Mutations at the interface of a nanobody designed against acetaldehyde dehydrogenase

The target was a bacterial acetaldehyde dehydrogenase, represented by a sequence that may cover only part of the enzyme.

Target sequence: MSKRKVAIIGSGNIGTDLMIKILRHGQHLEMAVMVGIDPQSDGLARARRMGVATTHEGVIGLMNMPEFADIDIVFDATSAGAHVKTMPLYAKRNRIFA

Starting nanobody sequence: QVQLVESGGGLVQAGGSLRLSCAASRRGETITTMAWFRQAPGKEREFVAKIILITGRTTYGDSVKGRFTISRDNAEYLVYLQMDSLKPEDTAVYYCAAHAFRRFGSIIIFRTYWGQGTQVTVSS

The starting site comprised a helical patch of the target (I60, M63, N64 and F68) and an adjoining stretch from D72 to D76, mostly strand. The nanobody's CDR1 and CDR2 loops lay on the patch, while CDR3 reached F68 and paired with the strand through backbone hydrogen bonds. Both chains were numbered sequentially, without an antibody numbering scheme. All structures and binding effects described here were computed, and none was measured in an experiment. Each mutant was compared with its parent, the best design up to that point, and the parent was retained unless a replacement is stated.

The mutant carrying R57K and R111K was predicted to leave binding essentially unchanged. In CDR2, R57 had rested against target N64, whereas lysine only grazed it, and binder I52 also lost its hold on N64. Position 111 in CDR3 had no stable contact with either side chain. Both exchanges kept the positive charge, and the packing lost at N64 apparently mattered little.

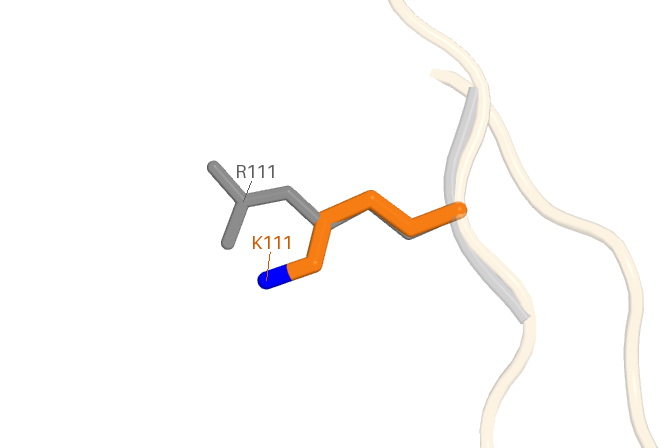
R111K, with no target residue near enough to draw and the old binder overlaid on the new pose; close-ups show old side chains in gray, new ones in orange and target residues in blue. These views use one predicted model apiece and draw its polar contacts as dashes; the discussion ignores those that don't recur across predictions.

I54R with S106I was predicted to diminish binding. In the parent, I54 in CDR2 had packed against target M63, and S106 in CDR3 had paired with the backbone of target D76. The mutant could not be placed reliably on the target. Arginine may have been a poor partner for the nonpolar methionine, but the two mutations could not be separated.

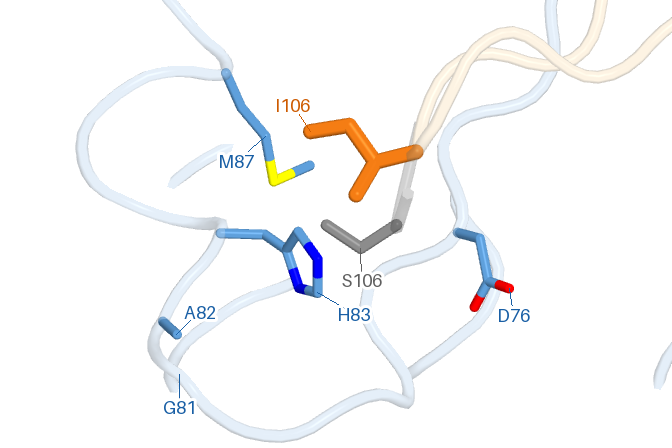
S106I with target D76, G81, A82, H83 and M87.

Together, I52M and H99K were predicted to boost binding, and this mutant became the parent. Like the histidine before it, K99 in CDR3 packed against target F68, but it also donated a hydrogen bond to that residue's backbone. Lysine suits such a role because its hydrocarbon stem can lie on a ring while its amino group reaches a carbonyl oxygen. In CDR2, M52 kept the packing on target M63 but not on N64, and the pose shifted. The new hydrogen bond was a plausible, though not isolated, source of the gain.

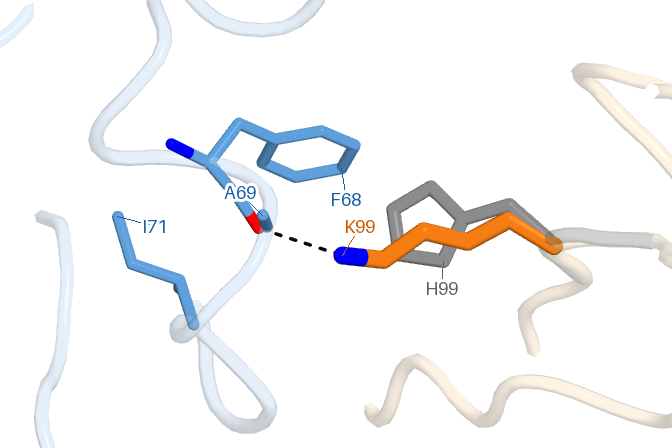
H99K with target F68, A69 and I71, the old binder overlaid on the new pose.

For R26Y with I54M, the prediction was diminished binding. R26 in CDR1 had only brushed target N94, and tyrosine found no lasting partner. I54, which in this parent lay against target L89 and Y90, gave way to a methionine that packed on target I60 as the binder moved. The new nonpolar contact may not have made up for those surrendered.

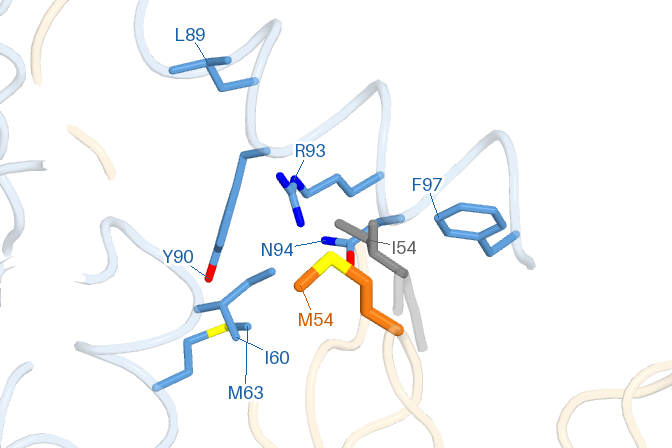
I54M with target I60, M63, L89, Y90, R93, N94 and F97.

Combining K50I and S106R was predicted to diminish binding. Position 50 in CDR2 had no consistent target contact before or after. R106 kept the backbone pairing with target D76, added packing and a salt bridge there, and hydrogen-bonded to the backbone of target D76 and T78. However, the pose changed: binder T32 and M52 left target M63, and K99 lost its hydrogen bond to F68. Although M52 gained target F68 and I54 gained M63, the losses on the helical patch seemed to outweigh the new contacts.

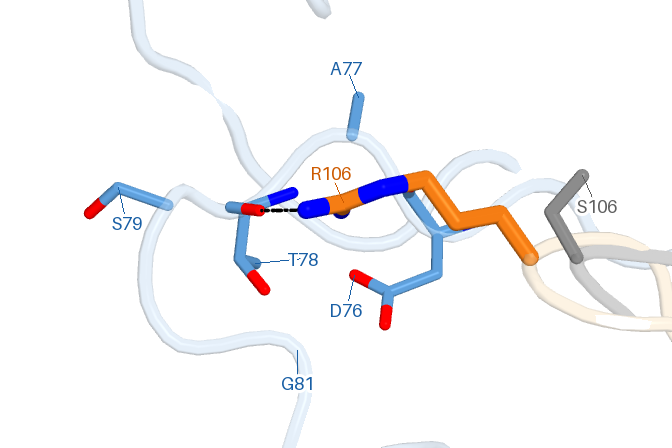
S106R with target D76, A77, T78, S79 and G81.

The triple mutant R57S, F101Y and I109L was predicted to boost binding and replaced the parent. F101 in CDR3 had made no stable contact, whereas Y101 packed against target F97 and hydrogen-bonded to the backbone of target I96, a pairing of roles that a hydroxyl-bearing ring allows. In the shifted pose, binder F110 also reached F97, while I54 left target Y90. S57 gave up the arginine's hydrogen bond to target N64, and L109 preserved the packing on target I73. Engagement of I96 and F97 offered a likely explanation, although no mutation was tested alone.

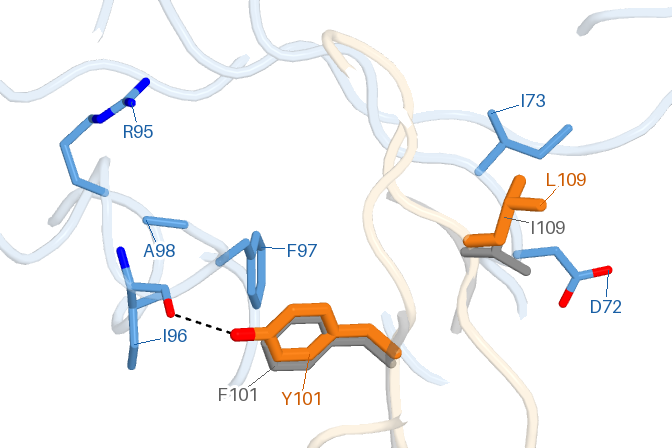
F101Y and I109L with target D72, I73, R95, I96, F97 and A98.

I54L with I108V was predicted to diminish binding sharply. I54 had packed on target I96, but leucine merely skimmed target I60. V108 in CDR3 kept the backbone pairing with target V74 yet lost the isoleucine's packing on V74 and F97. The binder moved, Y101 lost I96 and F97, and F110 lost F97. These chemically modest changes thus appeared to undo a whole cluster of contacts.

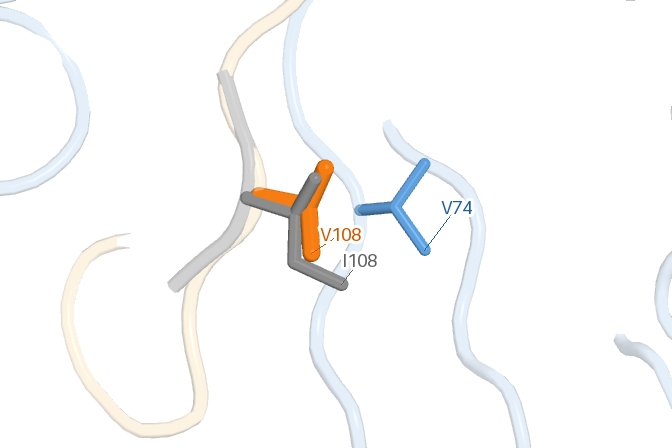
I108V with target V74, the old binder overlaid on the new pose.

No appreciable change in binding was predicted for M52I with I54P. M52 had contacted target I60 and M63, and the restored isoleucine lay on M63 and N64. Proline at position 54 traded target I96 for M63. Both side chains remained nonpolar and found nearby partners, which may explain why the pair was tolerated.

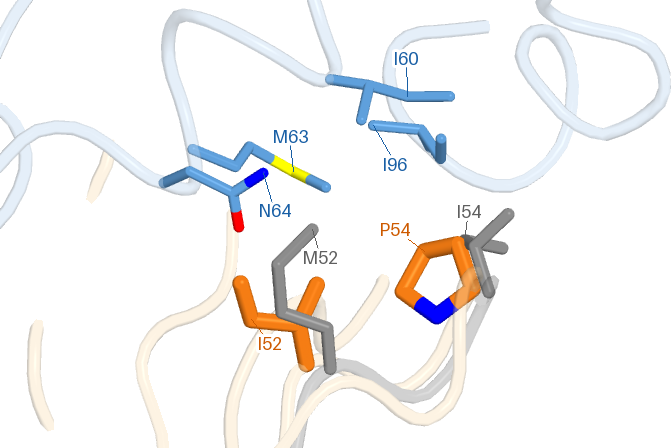
M52I and I54P with target I60, M63, N64 and I96.

The CDR3 mutations Y101R, R103G and F110I were predicted to diminish binding severely, and no reliable pose emerged. They removed the tyrosine at target I96 and F97, the salt bridge from R103 to target D76, and the ring that had packed on target F68, D72, V74 and F97. Glycine also removed a positive charge near target R95, but any relief of repulsion was evidently insufficient. The loss could not be assigned to one position.

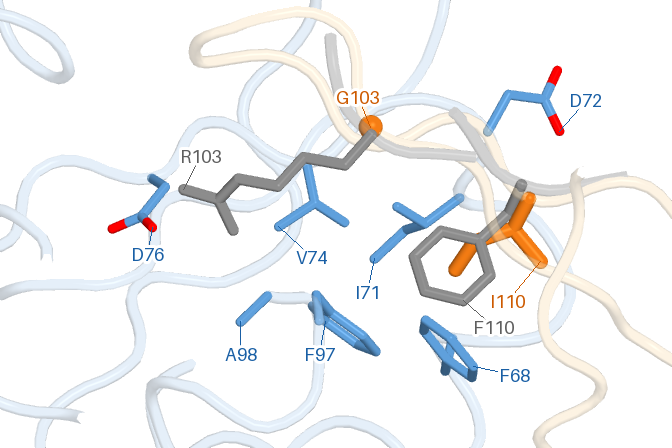
F110I and R103G with target F68, I71, D72, V74, D76, F97 and A98, the mutant overlaid on the parent's pose.

With T33D, K99F and Y101F, binding was predicted to diminish greatly, and the pose was uncertain. T33 in CDR1 had no stable target contact. In this parent, K99 hydrogen-bonded to the backbone of target F68, A69 and I71, and Y101 to that of target I96. A phenylalanine side chain can donate no such bonds, which probably contributed, though the added aspartate could also have done harm.

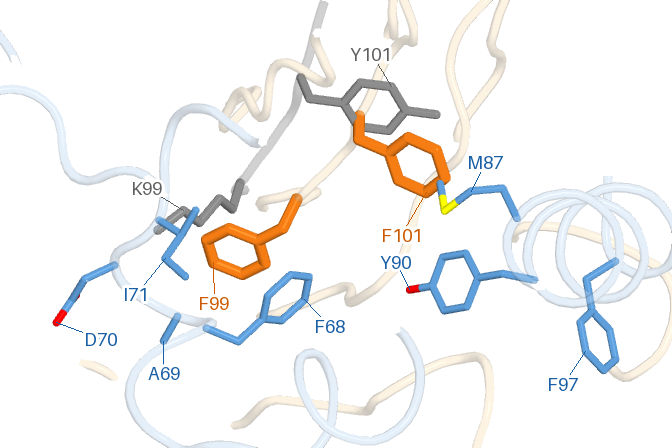
Y101F and K99F with target F68, A69, D70, I71, M87, Y90 and F97.

I107V with I108W was predicted to have a neutral effect on binding. V107 in CDR3 kept target F75 and added Y90. W108 retained the backbone pairing and packing with target V74 and reached target I9 and V59 instead of F97. As the pose shifted, binder M52 left target I60, I54 moved from I96 to M63, and Y101 lost its hydrogen bond. The broad nonpolar surface of tryptophan may have compensated.

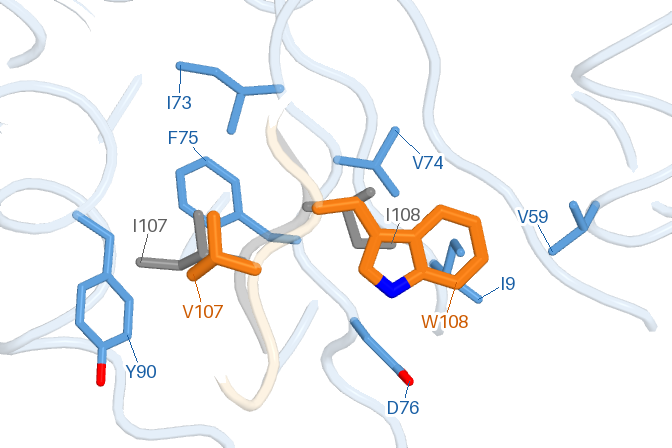
I108W and I107V with target I9, V59, I73, V74, F75, D76 and Y90, the old binder overlaid on the new pose.

S106H and I108E together were predicted to diminish binding substantially. Both positions kept their backbone pairing, and H106 added packing on target A82 and H83. E108, however, no longer packed on target V74 or F97, nonpolar neighbors ill suited to a carboxylate. The binder shifted: M52 exchanged target I60 for F68, I54 exchanged I96 for M63, and Y101 lost its hydrogen bond. Backbone pairing alone seemed unable to sustain the interface.

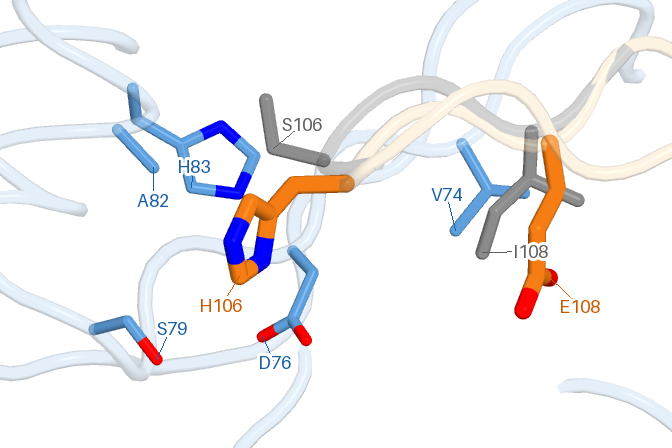
I108E and S106H with target V74, D76, S79, A82 and H83.

For I107W with L109V, binding was predicted to diminish markedly. W107 extended the contact with target F75 to L18, I73 and M87, and binder S106 gained packing on F75 and A82. The shorter V109 lost target I73 and only grazed D72. In the altered pose, M52 left target I60, while I54 and the Y101 hydrogen bond left I96. Because I107V with I108W had tolerated those same departures, they did not by themselves explain the decline.

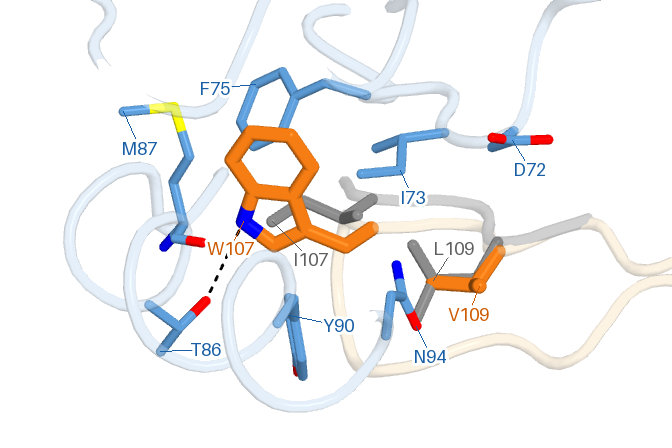
I107W and L109V with target D72, I73, F75, T86, M87, Y90 and N94.

The pair T55E and Y101Q was predicted to diminish binding strongly. T55 in CDR2 had packed on target I60, whereas glutamate made only glancing contact with I60 and N64. Q101 kept none of the tyrosine's contacts. The binder moved, with M52, I54 and I108 losing target I60, I96 and F97, respectively. A charge beside the nonpolar I60 may have been unfavorable, but its effect was not separable from that of the glutamine.

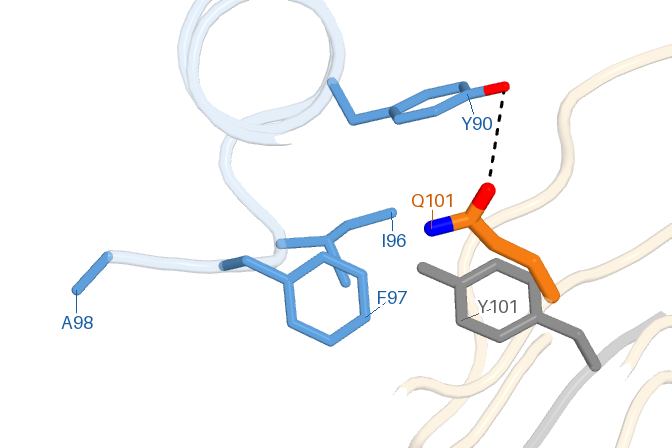
Y101Q with target Y90, I96, F97 and A98.

M52I combined with F110M was predicted to boost binding and was carried forward as the parent. I52 again lay on target M63 and N64 rather than I60 and M63, and binder K50 gained a hydrogen bond to the M63 backbone. M110 kept the backbone pairing with target D72 and the packing on F68, D72 and V74, exchanging F97 for I71. Flexible methionine may have fitted this surface better than a rigid ring. M52I had been neutral alongside I54P, but that did not isolate either contribution here.

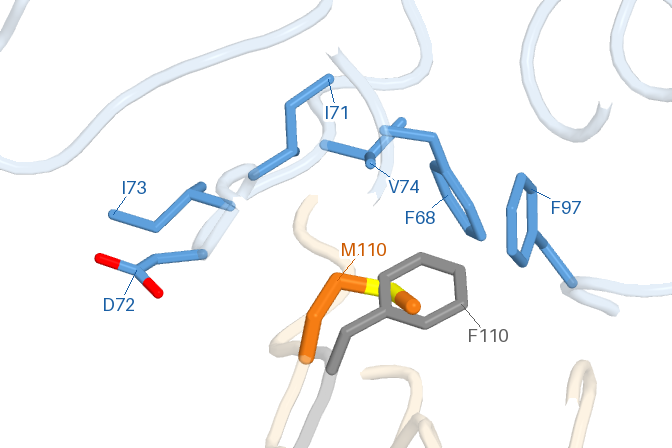
F110M with target F68, I71, D72, I73, V74 and F97.

In CDR3, L109T with T112S was predicted to diminish binding. L109 had lightly touched target D72 and I73, and threonine retained only the touch on D72. Serine lost the faint contact of T112 with target A69. Binder K99 also lost its hydrogen bond to target F68, suggesting that these peripheral residues helped position the loop.

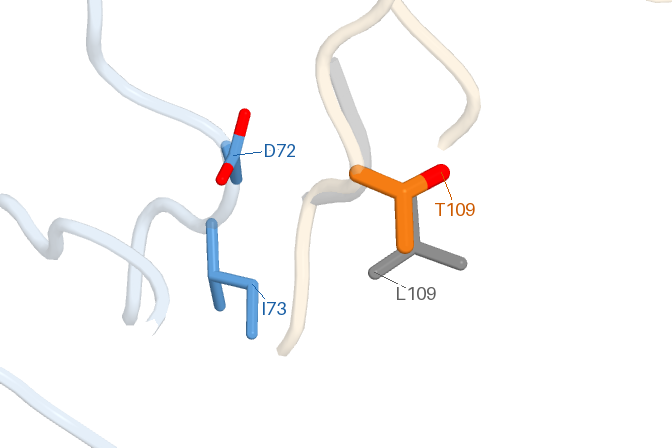
L109T with target D72 and I73.

Y101G with S106Y was predicted to bind about as well as the parent. Glycine lost the hydrogen bond to target I96 and scarcely reached F97, while Y106 kept the backbone pairing with target D76. Binder K50 lost its hydrogen bond, but CDR1 moved into contact, with T30 packing on target I96 and T32 on F68 and F97. Tyrosine at position 101 therefore appeared dispensable when other residues covered that surface.

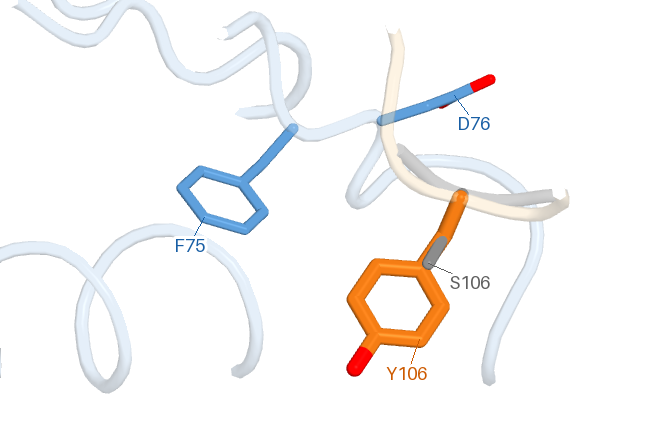
S106Y with target F75 and D76.

The best design overall was the mutant made with M52I and F110M. It differed from the start by R57S, H99K, F101Y, I109L and F110M, position 52 having reverted to isoleucine. Its interface was modelled with confidence, and it was predicted to bind far better than the starting nanobody.

Final nanobody sequence: QVQLVESGGGLVQAGGSLRLSCAASRRGETITTMAWFRQAPGKEREFVAKIILITGSTTYGDSVKGRFTISRDNAEYLVYLQMDSLKPEDTAVYYCAAKAYRRFGSIILMRTYWGQGTQVTVSS

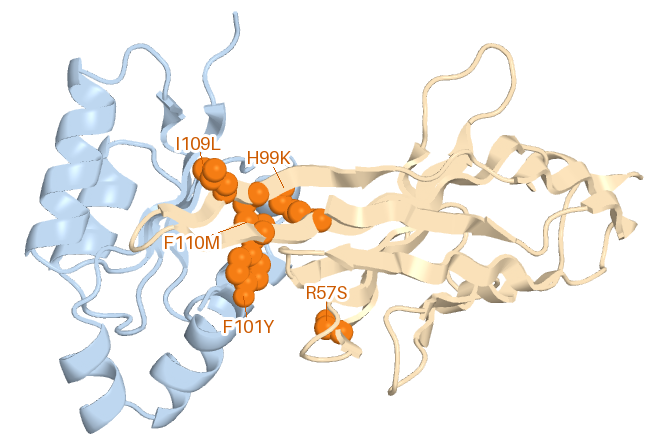
The final complex, with the target in pale blue, the binder in pale orange and side chains that differ from the start as orange spheres.

Overall, the predictions favored a CDR3 whose positions 106, 108 and 110 paired with the backbone of target D76, V74 and D72, supported by nonpolar side chains: isoleucine or valine at 107 against F75, isoleucine or tryptophan at 108 against V74, leucine at 109, and methionine at 110 against F68, I71 and V74. They also favored lysine at 99 for the backbone of target F68, A69 and I71, and retained arginine at 103 for target D76 and the F97 backbone. Target I96 and F97 were best kept covered, by Y101 and I54 or alternatively by CDR1. On the helical patch, uncharged T32, I52 and T55 supplied the packing, with K50 bonding to the M63 backbone.

The predictions disfavored mutants that put charges at binder positions 54, 55 or 108, shortened 108 or 109, removed the K99 amino group or the R103 salt bridge, or gained local contacts at 106 or 107 while disturbing the helical patch. Because every mutant combined several mutations, these preferences for individual positions remained inferences.